# Side-chain changes in a minibinder against a Paenibacillus phage portal protein

The starting design is a helical minibinder of 83 residues that rests its first and third helices against a phage portal protein from Paenibacillus.

Target sequence: MSKAKNTKLTLAALIEKKAAREVRANRTEEVFVDSLDGMLTLSVPPKDIVYKSIDMQQEGNSVADTMYSNALVIYHSVELFRDPELLKAYEVSDNIEIVSKILEPYEVNDIAVKVLELGGYSKPGATQADLKN

Starting binder sequence: SDARRAESIRRFLDQIVRIYERRQRRAEAAGDLELAEELAEAEGVAEYIRDALEDFGRGESDFDPVEELFYEFIDRSADELLQ

The two are predicted to dock like this:
């Protein structure tokens, strides 16, 4: 169906848009991690996790705050890092910290960017309004 | 590869420099000149390592010594400047 510029939204159209949004939310991407000599599968994290990460970076002025916010989105993007057996093996008290125990600091930074891009939250050209100037 | 890792480290250091610049400006505005100077010194170390990564990219140095400097910087920053 054509999407005219002035087309009034209907209930059916909004329901259909929900299905399209769910398809985008289920996207995955594989990334090679040099320090691990292997691939990780990234998925789109929940919106509330992304917004929390953005808020933490805007409120914080330290490298630690930035790294934790990056670890947060990665933790919710990488199913392997949420595995209870792995979490127990790394003996983390805060589960989010497993990300920084496994990945190098620069990998945490790079992978967090890729996770956000997969979800459409960052440049280049993926997000127009709500996250970026 | 060492080249890919070097570029990743460089991007990370760019972010660290921006964070330290922001904190430095806020410290200066608040009149905390001792903190501002400490942040400027940390920023300078990050910039030095970034320059060394550029030397590696031009074939003028080895990667391992630069990577070692980077980890020393991170360890020091975690203990003293990442509060």

Binder S8, I9, F12 and F70 gather around target Y106, while binder I16, I19 and Y20 cover target V63. Binder R4 and R11 form salt bridges with target D34 and D110, respectively, and binder Y71 hydrogen-bonds to target E104.

All structures and binding effects here are computed, and only experiments could confirm them. Each mutant is compared with the reference, the best design up to that point, and all changes are in the binder.

## 1. F12→Q

The F12→Q mutant is predicted to bind more weakly. In the reference, this helix 1 phenylalanine lies against target M67, P105, Y106 and N109. The mutant cannot be placed reliably, but a polar amide probably suits this largely nonpolar patch poorly.

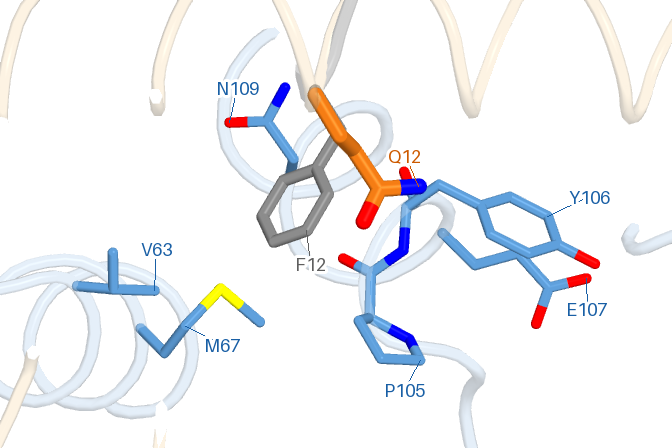
F12→Q is overlaid on the reference pose near target M67, P105 and Y106, with the old side chain gray, the new one orange and target residues blue. Here and below, any dashes link polar atoms that lie close in one sampled model; the description keeps to bonds found in a majority of the models.

## 2. I19→L

I19→L leaves predicted binding about the same and is not kept. Isoleucine contacts target S62, V63 and T66, whereas leucine retains only S62. The binder shifts, drawing its F12 off target P105 but bringing its R5 against target Y106 and its S77 against target V63, which may compensate.

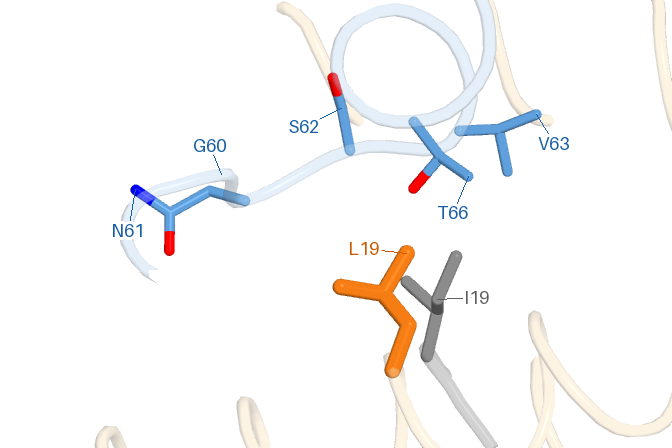
I19→L is shown with target S62, V63 and T66.

## 3. R5→Y and F12→H

Together, R5→Y and F12→H are predicted to make binding worse. They replace an arginine that touches target D34 and hydrogen-bonds to target Y106, and put a more polar ring at position 12. No dependable pose emerges, and either change could be responsible.

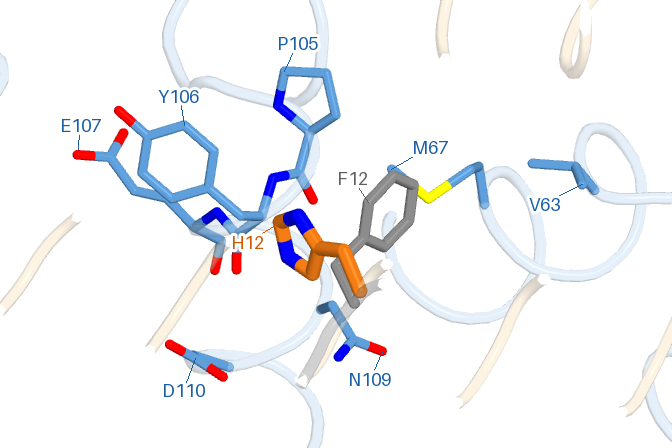
F12→H is overlaid on the reference pose near target M67, P105, Y106 and N109.

## 4. I9→L

With I9→L, the design is predicted to bind more weakly. Isoleucine rests against target Y106, and the mutant's placement is uncertain. Because the two side chains match in size and are both nonpolar, the position of the branch may be what matters.

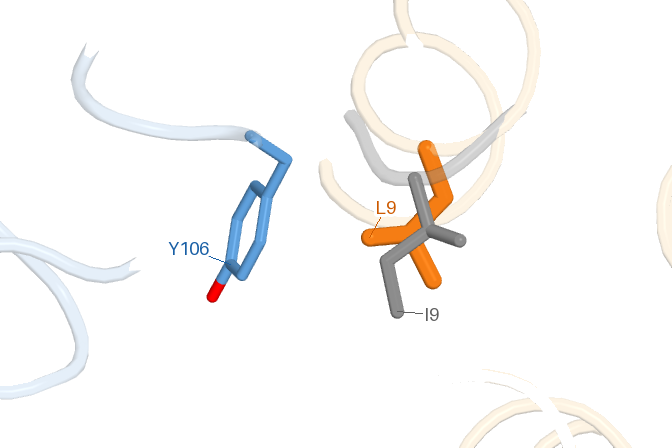
I9→L is shown beside target Y106.

## 5. R5→S

The R5→S mutant is predicted to bind worse, so the starting design remains the reference. Serine is probably too short to reach target D34 and Y106 as arginine does, although there is no reliable pose to check this against.

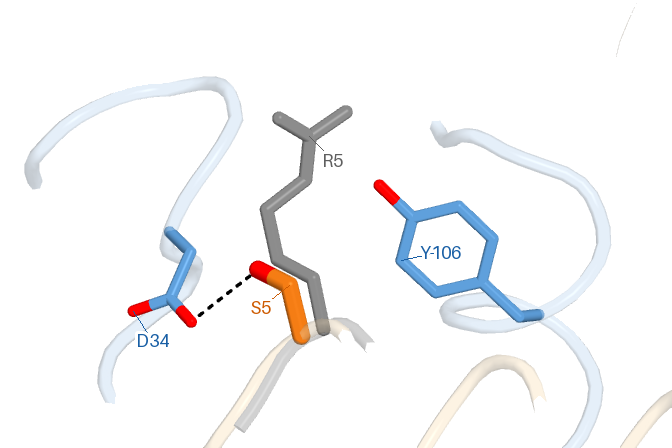
R5→S is shown with target D34 and Y106.

## 6. A78→L and L82→A

The mutant carrying A78→L and L82→A is predicted to bind more tightly and becomes the reference. In helix 3, A78 has no lasting contact, whereas leucine reaches target V63, A64 and M67. Binder position 82 only grazes the target before and after, and binder R4 gains packing against target D34. Covering more nonpolar surface with L78 is the likely explanation, though neither change is tested alone.

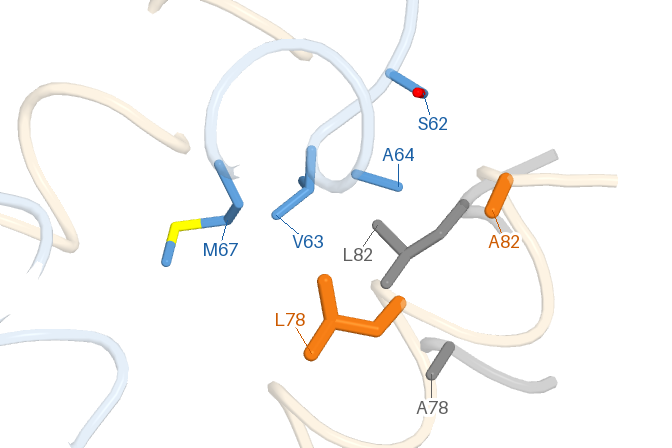
A78→L and L82→A are shown with target S62, V63, A64 and M67.

## 7. R4→H and S77→T

Combining R4→H with S77→T gives a design predicted to bind more weakly. Histidine loses the salt bridge to target D34. Threonine touches target V63 as serine does, but binder L78 leaves V63 while binder L81 settles against target S62 and V63. The cost could come from the lost charge pair, the rearranged packing or both.

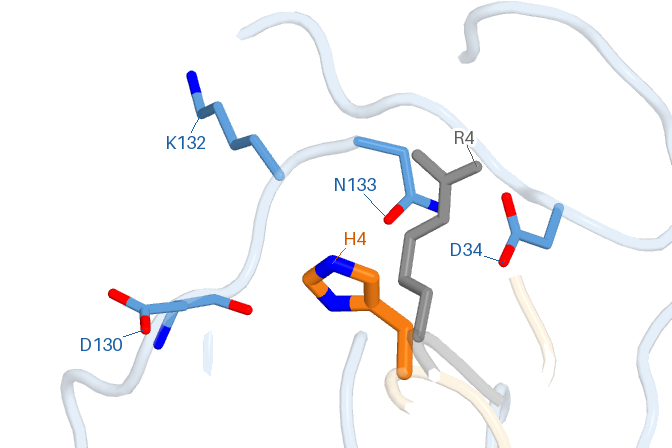
R4→H is shown with target D34, D130, K132 and N133.

## 8. R11→N

The R11→N mutant is predicted to bind worse. Arginine pairs with the carboxylate of target D110, whereas the shorter, neutral asparagine only skims target N109 and D110. This suggests that the salt bridge contributes to the interface.

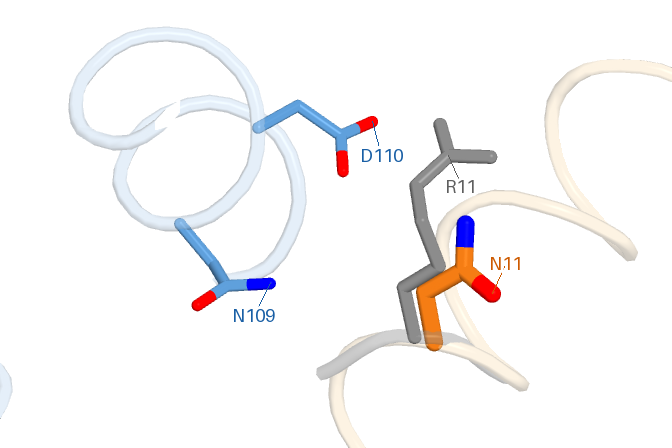
R11→N is shown with target N109 and D110.

## 9. I9→M

With I9→M, the design is predicted to bind better, and the change is carried forward. Both side chains lie against target Y106, so the contacts alone do not explain the gain. Flexible, unbranched methionine may fit the ring more comfortably than isoleucine or leucine.

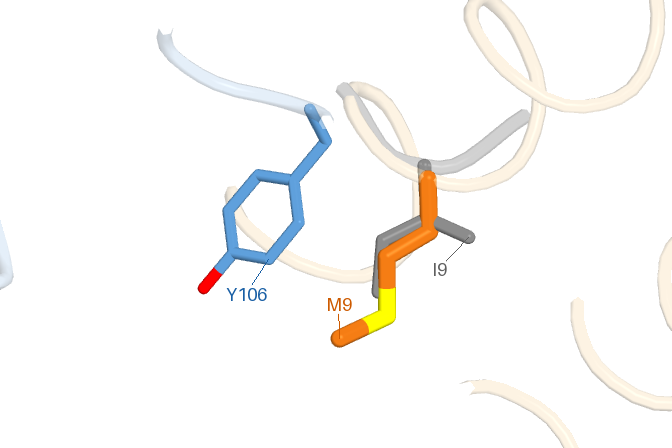
I9→M is shown beside target Y106.

## 10. I19→V and S77→T

The mutant with I19→V and S77→T is predicted to bind far more weakly. Valine keeps target S62 but loses V63 and T66, while threonine stays on V63. Binder I74 and L78 also lose target P105 and V63, respectively, and the backbone hydrogen bond from binder S1 to target D34 disappears. Leucine at position 19 gives up the same contacts as valine without penalty, so the wider loosening may matter more, but the two changes cannot be separated.

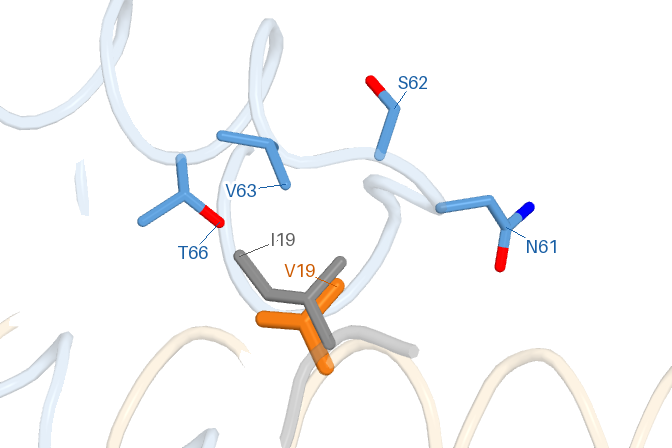
I19→V is shown with target S62, V63 and T66.

## 11. Y71→L

Y71→L yields a design predicted to bind far worse. The helix 3 tyrosine both leans on target E104 and hydrogen-bonds to it, while leucine makes no persistent contact. The ring's reach and its hydroxyl probably suit this acidic residue in a way that a shorter hydrocarbon cannot.

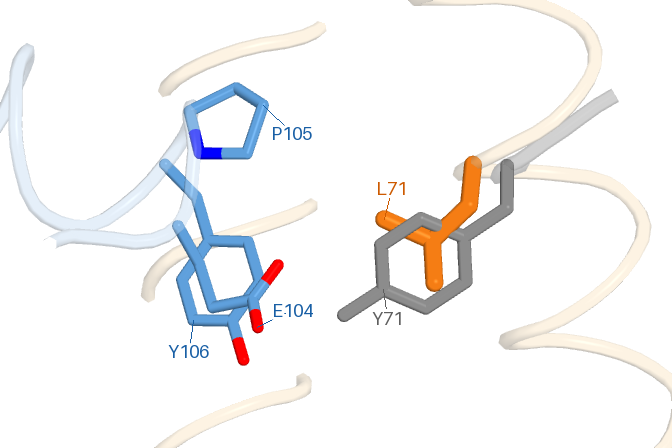
Y71→L is shown with target E104, P105 and Y106.

## 12. Y20→M

The Y20→M mutant is predicted to bind more weakly. Tyrosine only brushes target V63 in the reference, and methionine holds no stable contact. Binder I74 and S77, however, lose target P105 and V63, respectively, suggesting that Y20 helps position helix 3.

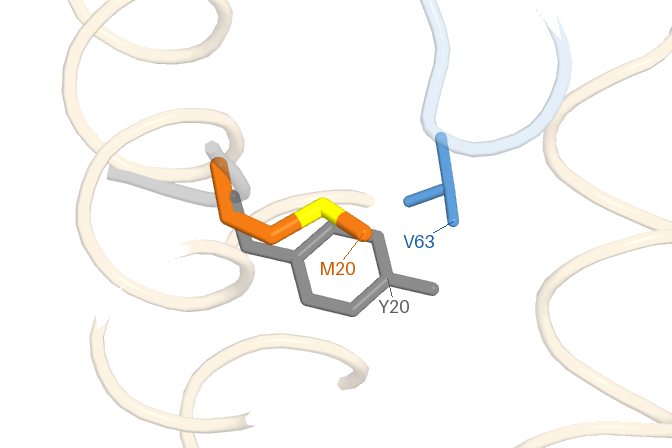
Y20→M is shown beside target V63.

## 13. R11→K and Y71→R

With R11→K and Y71→R, the design is predicted to bind worse. Lysine keeps the positive charge but loses the salt bridge to target D110. Arginine at position 71 trades tyrosine's hydrogen bond and packing for a salt bridge with target E104, and binder L78 gains contact with target M67. These gains apparently do not cover the losses, though each change's share is unknown.

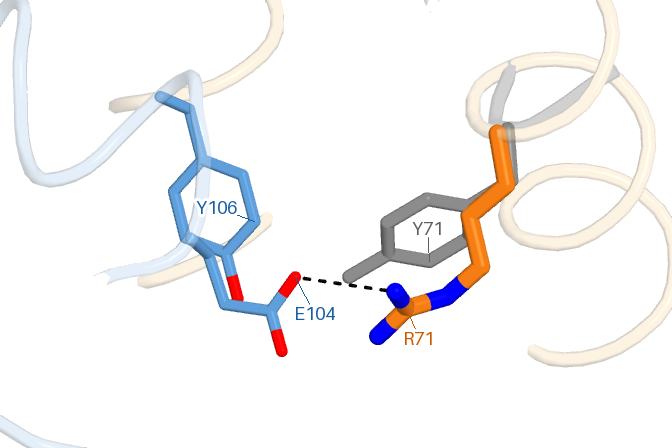
Y71→R is shown with target E104 and Y106.

## 14. F12→L

The F12→L mutant is predicted to bind more tightly and becomes the reference. Leucine retains target P105, Y106 and N109 but not M67, and binder S1 loses its backbone hydrogen bond to target D34. No new contact accounts for the gain. Taken with the glutamine and histidine mutants, the result suggests that this site prefers a nonpolar side chain but does not need a ring.

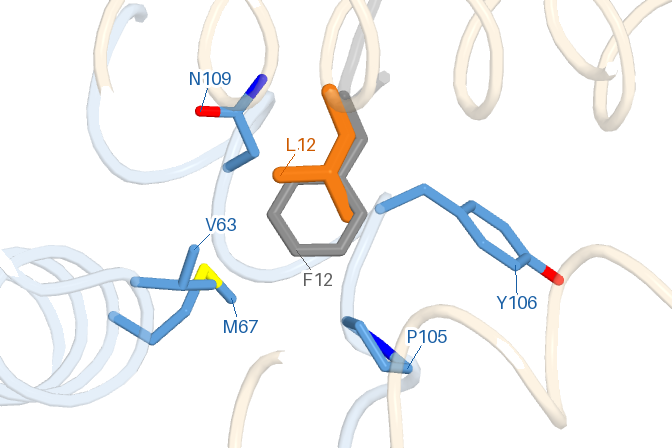
F12→L is shown with target M67, P105, Y106 and N109.

## 15. D14→E

D14→E leaves predicted binding essentially unchanged and is not adopted. Aspartate makes only glancing contact with target D130 and N133, and glutamate has no consistent partner, as befits a peripheral position. Binder R5 loses its hydrogen bond to target Y106 without evident cost.

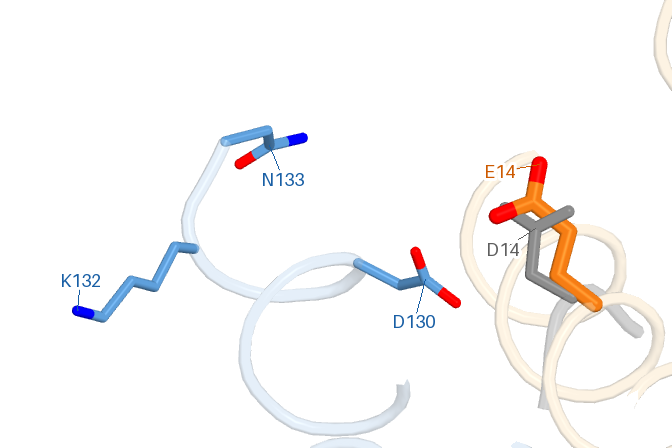
D14→E is shown with target D130, K132 and N133.

## 16. R26→K and V45→I

The mutant with R26→K and V45→I is predicted to bind about as well as the reference, which stays in place. Position 26 exchanges a faint contact with target N61 for faint ones with E59 and G60. Position 45, in helix 2, does not engage the target with either side chain.

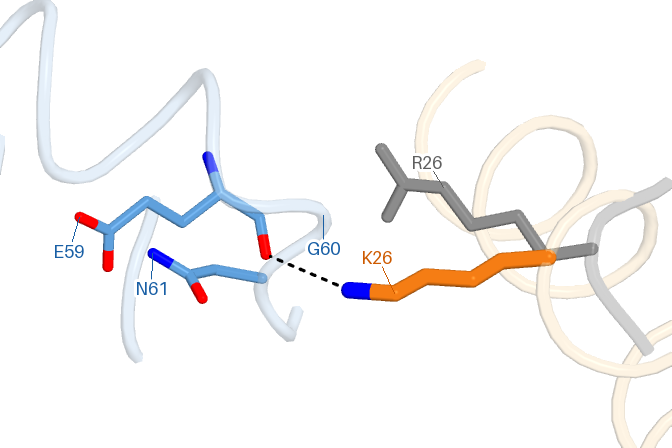
R26→K is shown with target E59, G60 and N61.

## 17. R23→M and E80→K

R23→M and E80→K together make little difference to predicted binding, and neither is kept. Methionine preserves packing against target N61 and adds S62, which binder I19 gives up. Binder R22 and R26 gain hydrogen bonds to the backbone of target Q57 and Q58, respectively, while position 80 stays out of the interface. Such bonds may gain little over bonds to water.

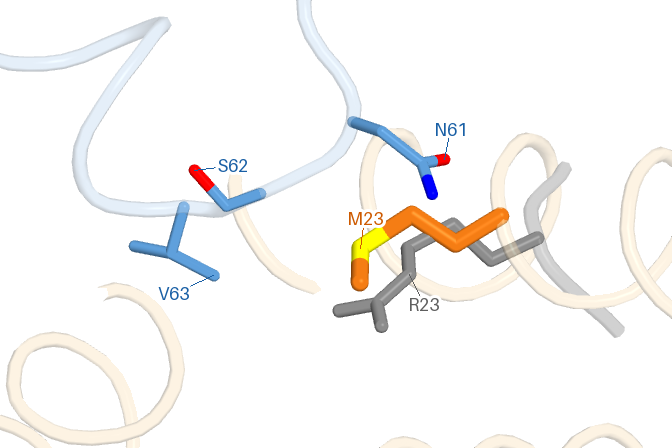
R23→M is shown with target N61, S62 and V63.

## 18. D2→E and D14→E

With D2→E and D14→E, the design is predicted to bind about as tightly as before, and the reference stands. Both changes conserve charge, and neither glutamate finds a lasting partner on the target.

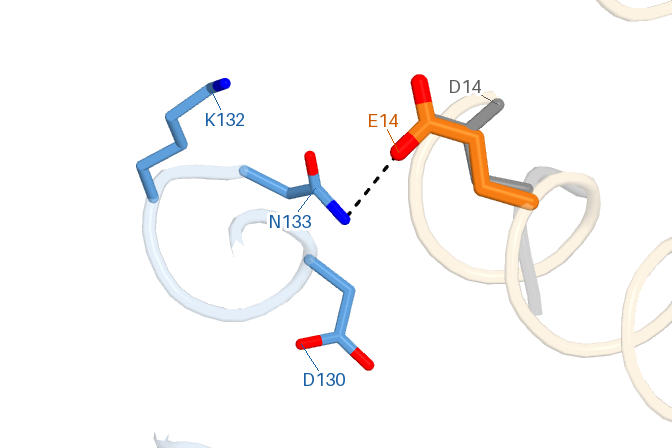
D14→E is shown near target D130, K132 and N133.

## The final design and what the target favors

The best design carries I9→M, F12→L, A78→L and L82→A. It is predicted to bind far better than the starting design, with a confidently modelled interface.

Final binder sequence: SDARRAESMRRLLDQIVRIYERRQRRAEAAGDLELAEELAEAEGVAEYIRDALEDFGRGESDFDPVEELFYEFIDRSLDELAQ

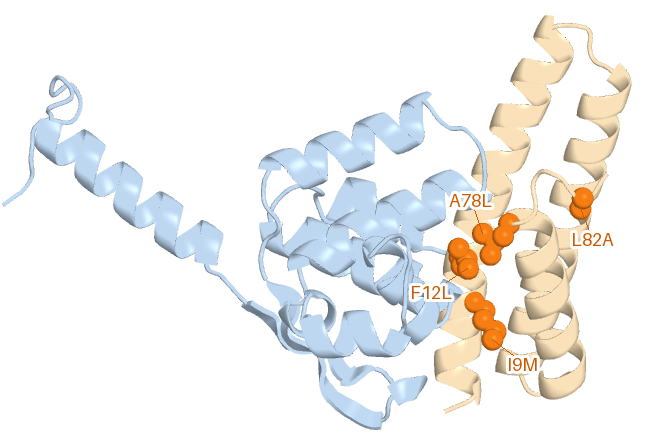
The final complex is shown with the target pale blue, the binder pale orange and the side chains that differ from the start as orange spheres.

The predictions favor nonpolar coverage of two target patches. Around target P105 and Y106, they prefer binder methionine at 9 and leucine at 12, alongside F70 and I74. Around target V63, A64 and M67, they favor binder leucine at 78, introduced together with A82, alongside I16, I19, Y20 and S77.

Polar contacts flank these patches. The favored binder residues are arginine at 4 and 11 for target D34 and D110, arginine at 5 beside target Y106, and especially tyrosine at 71 for target E104. Binder positions 2, 14, 23, 26, 45 and 80 tolerate the changes tried without benefit.

The predictions argue against polar side chains at 12, leucine at 9 or 71, methionine at 20, and shorter replacements for the interface arginines. Threonine at 77 is also suspect, since both mutants containing it pull binder L78 off target V63, although it is never tested alone.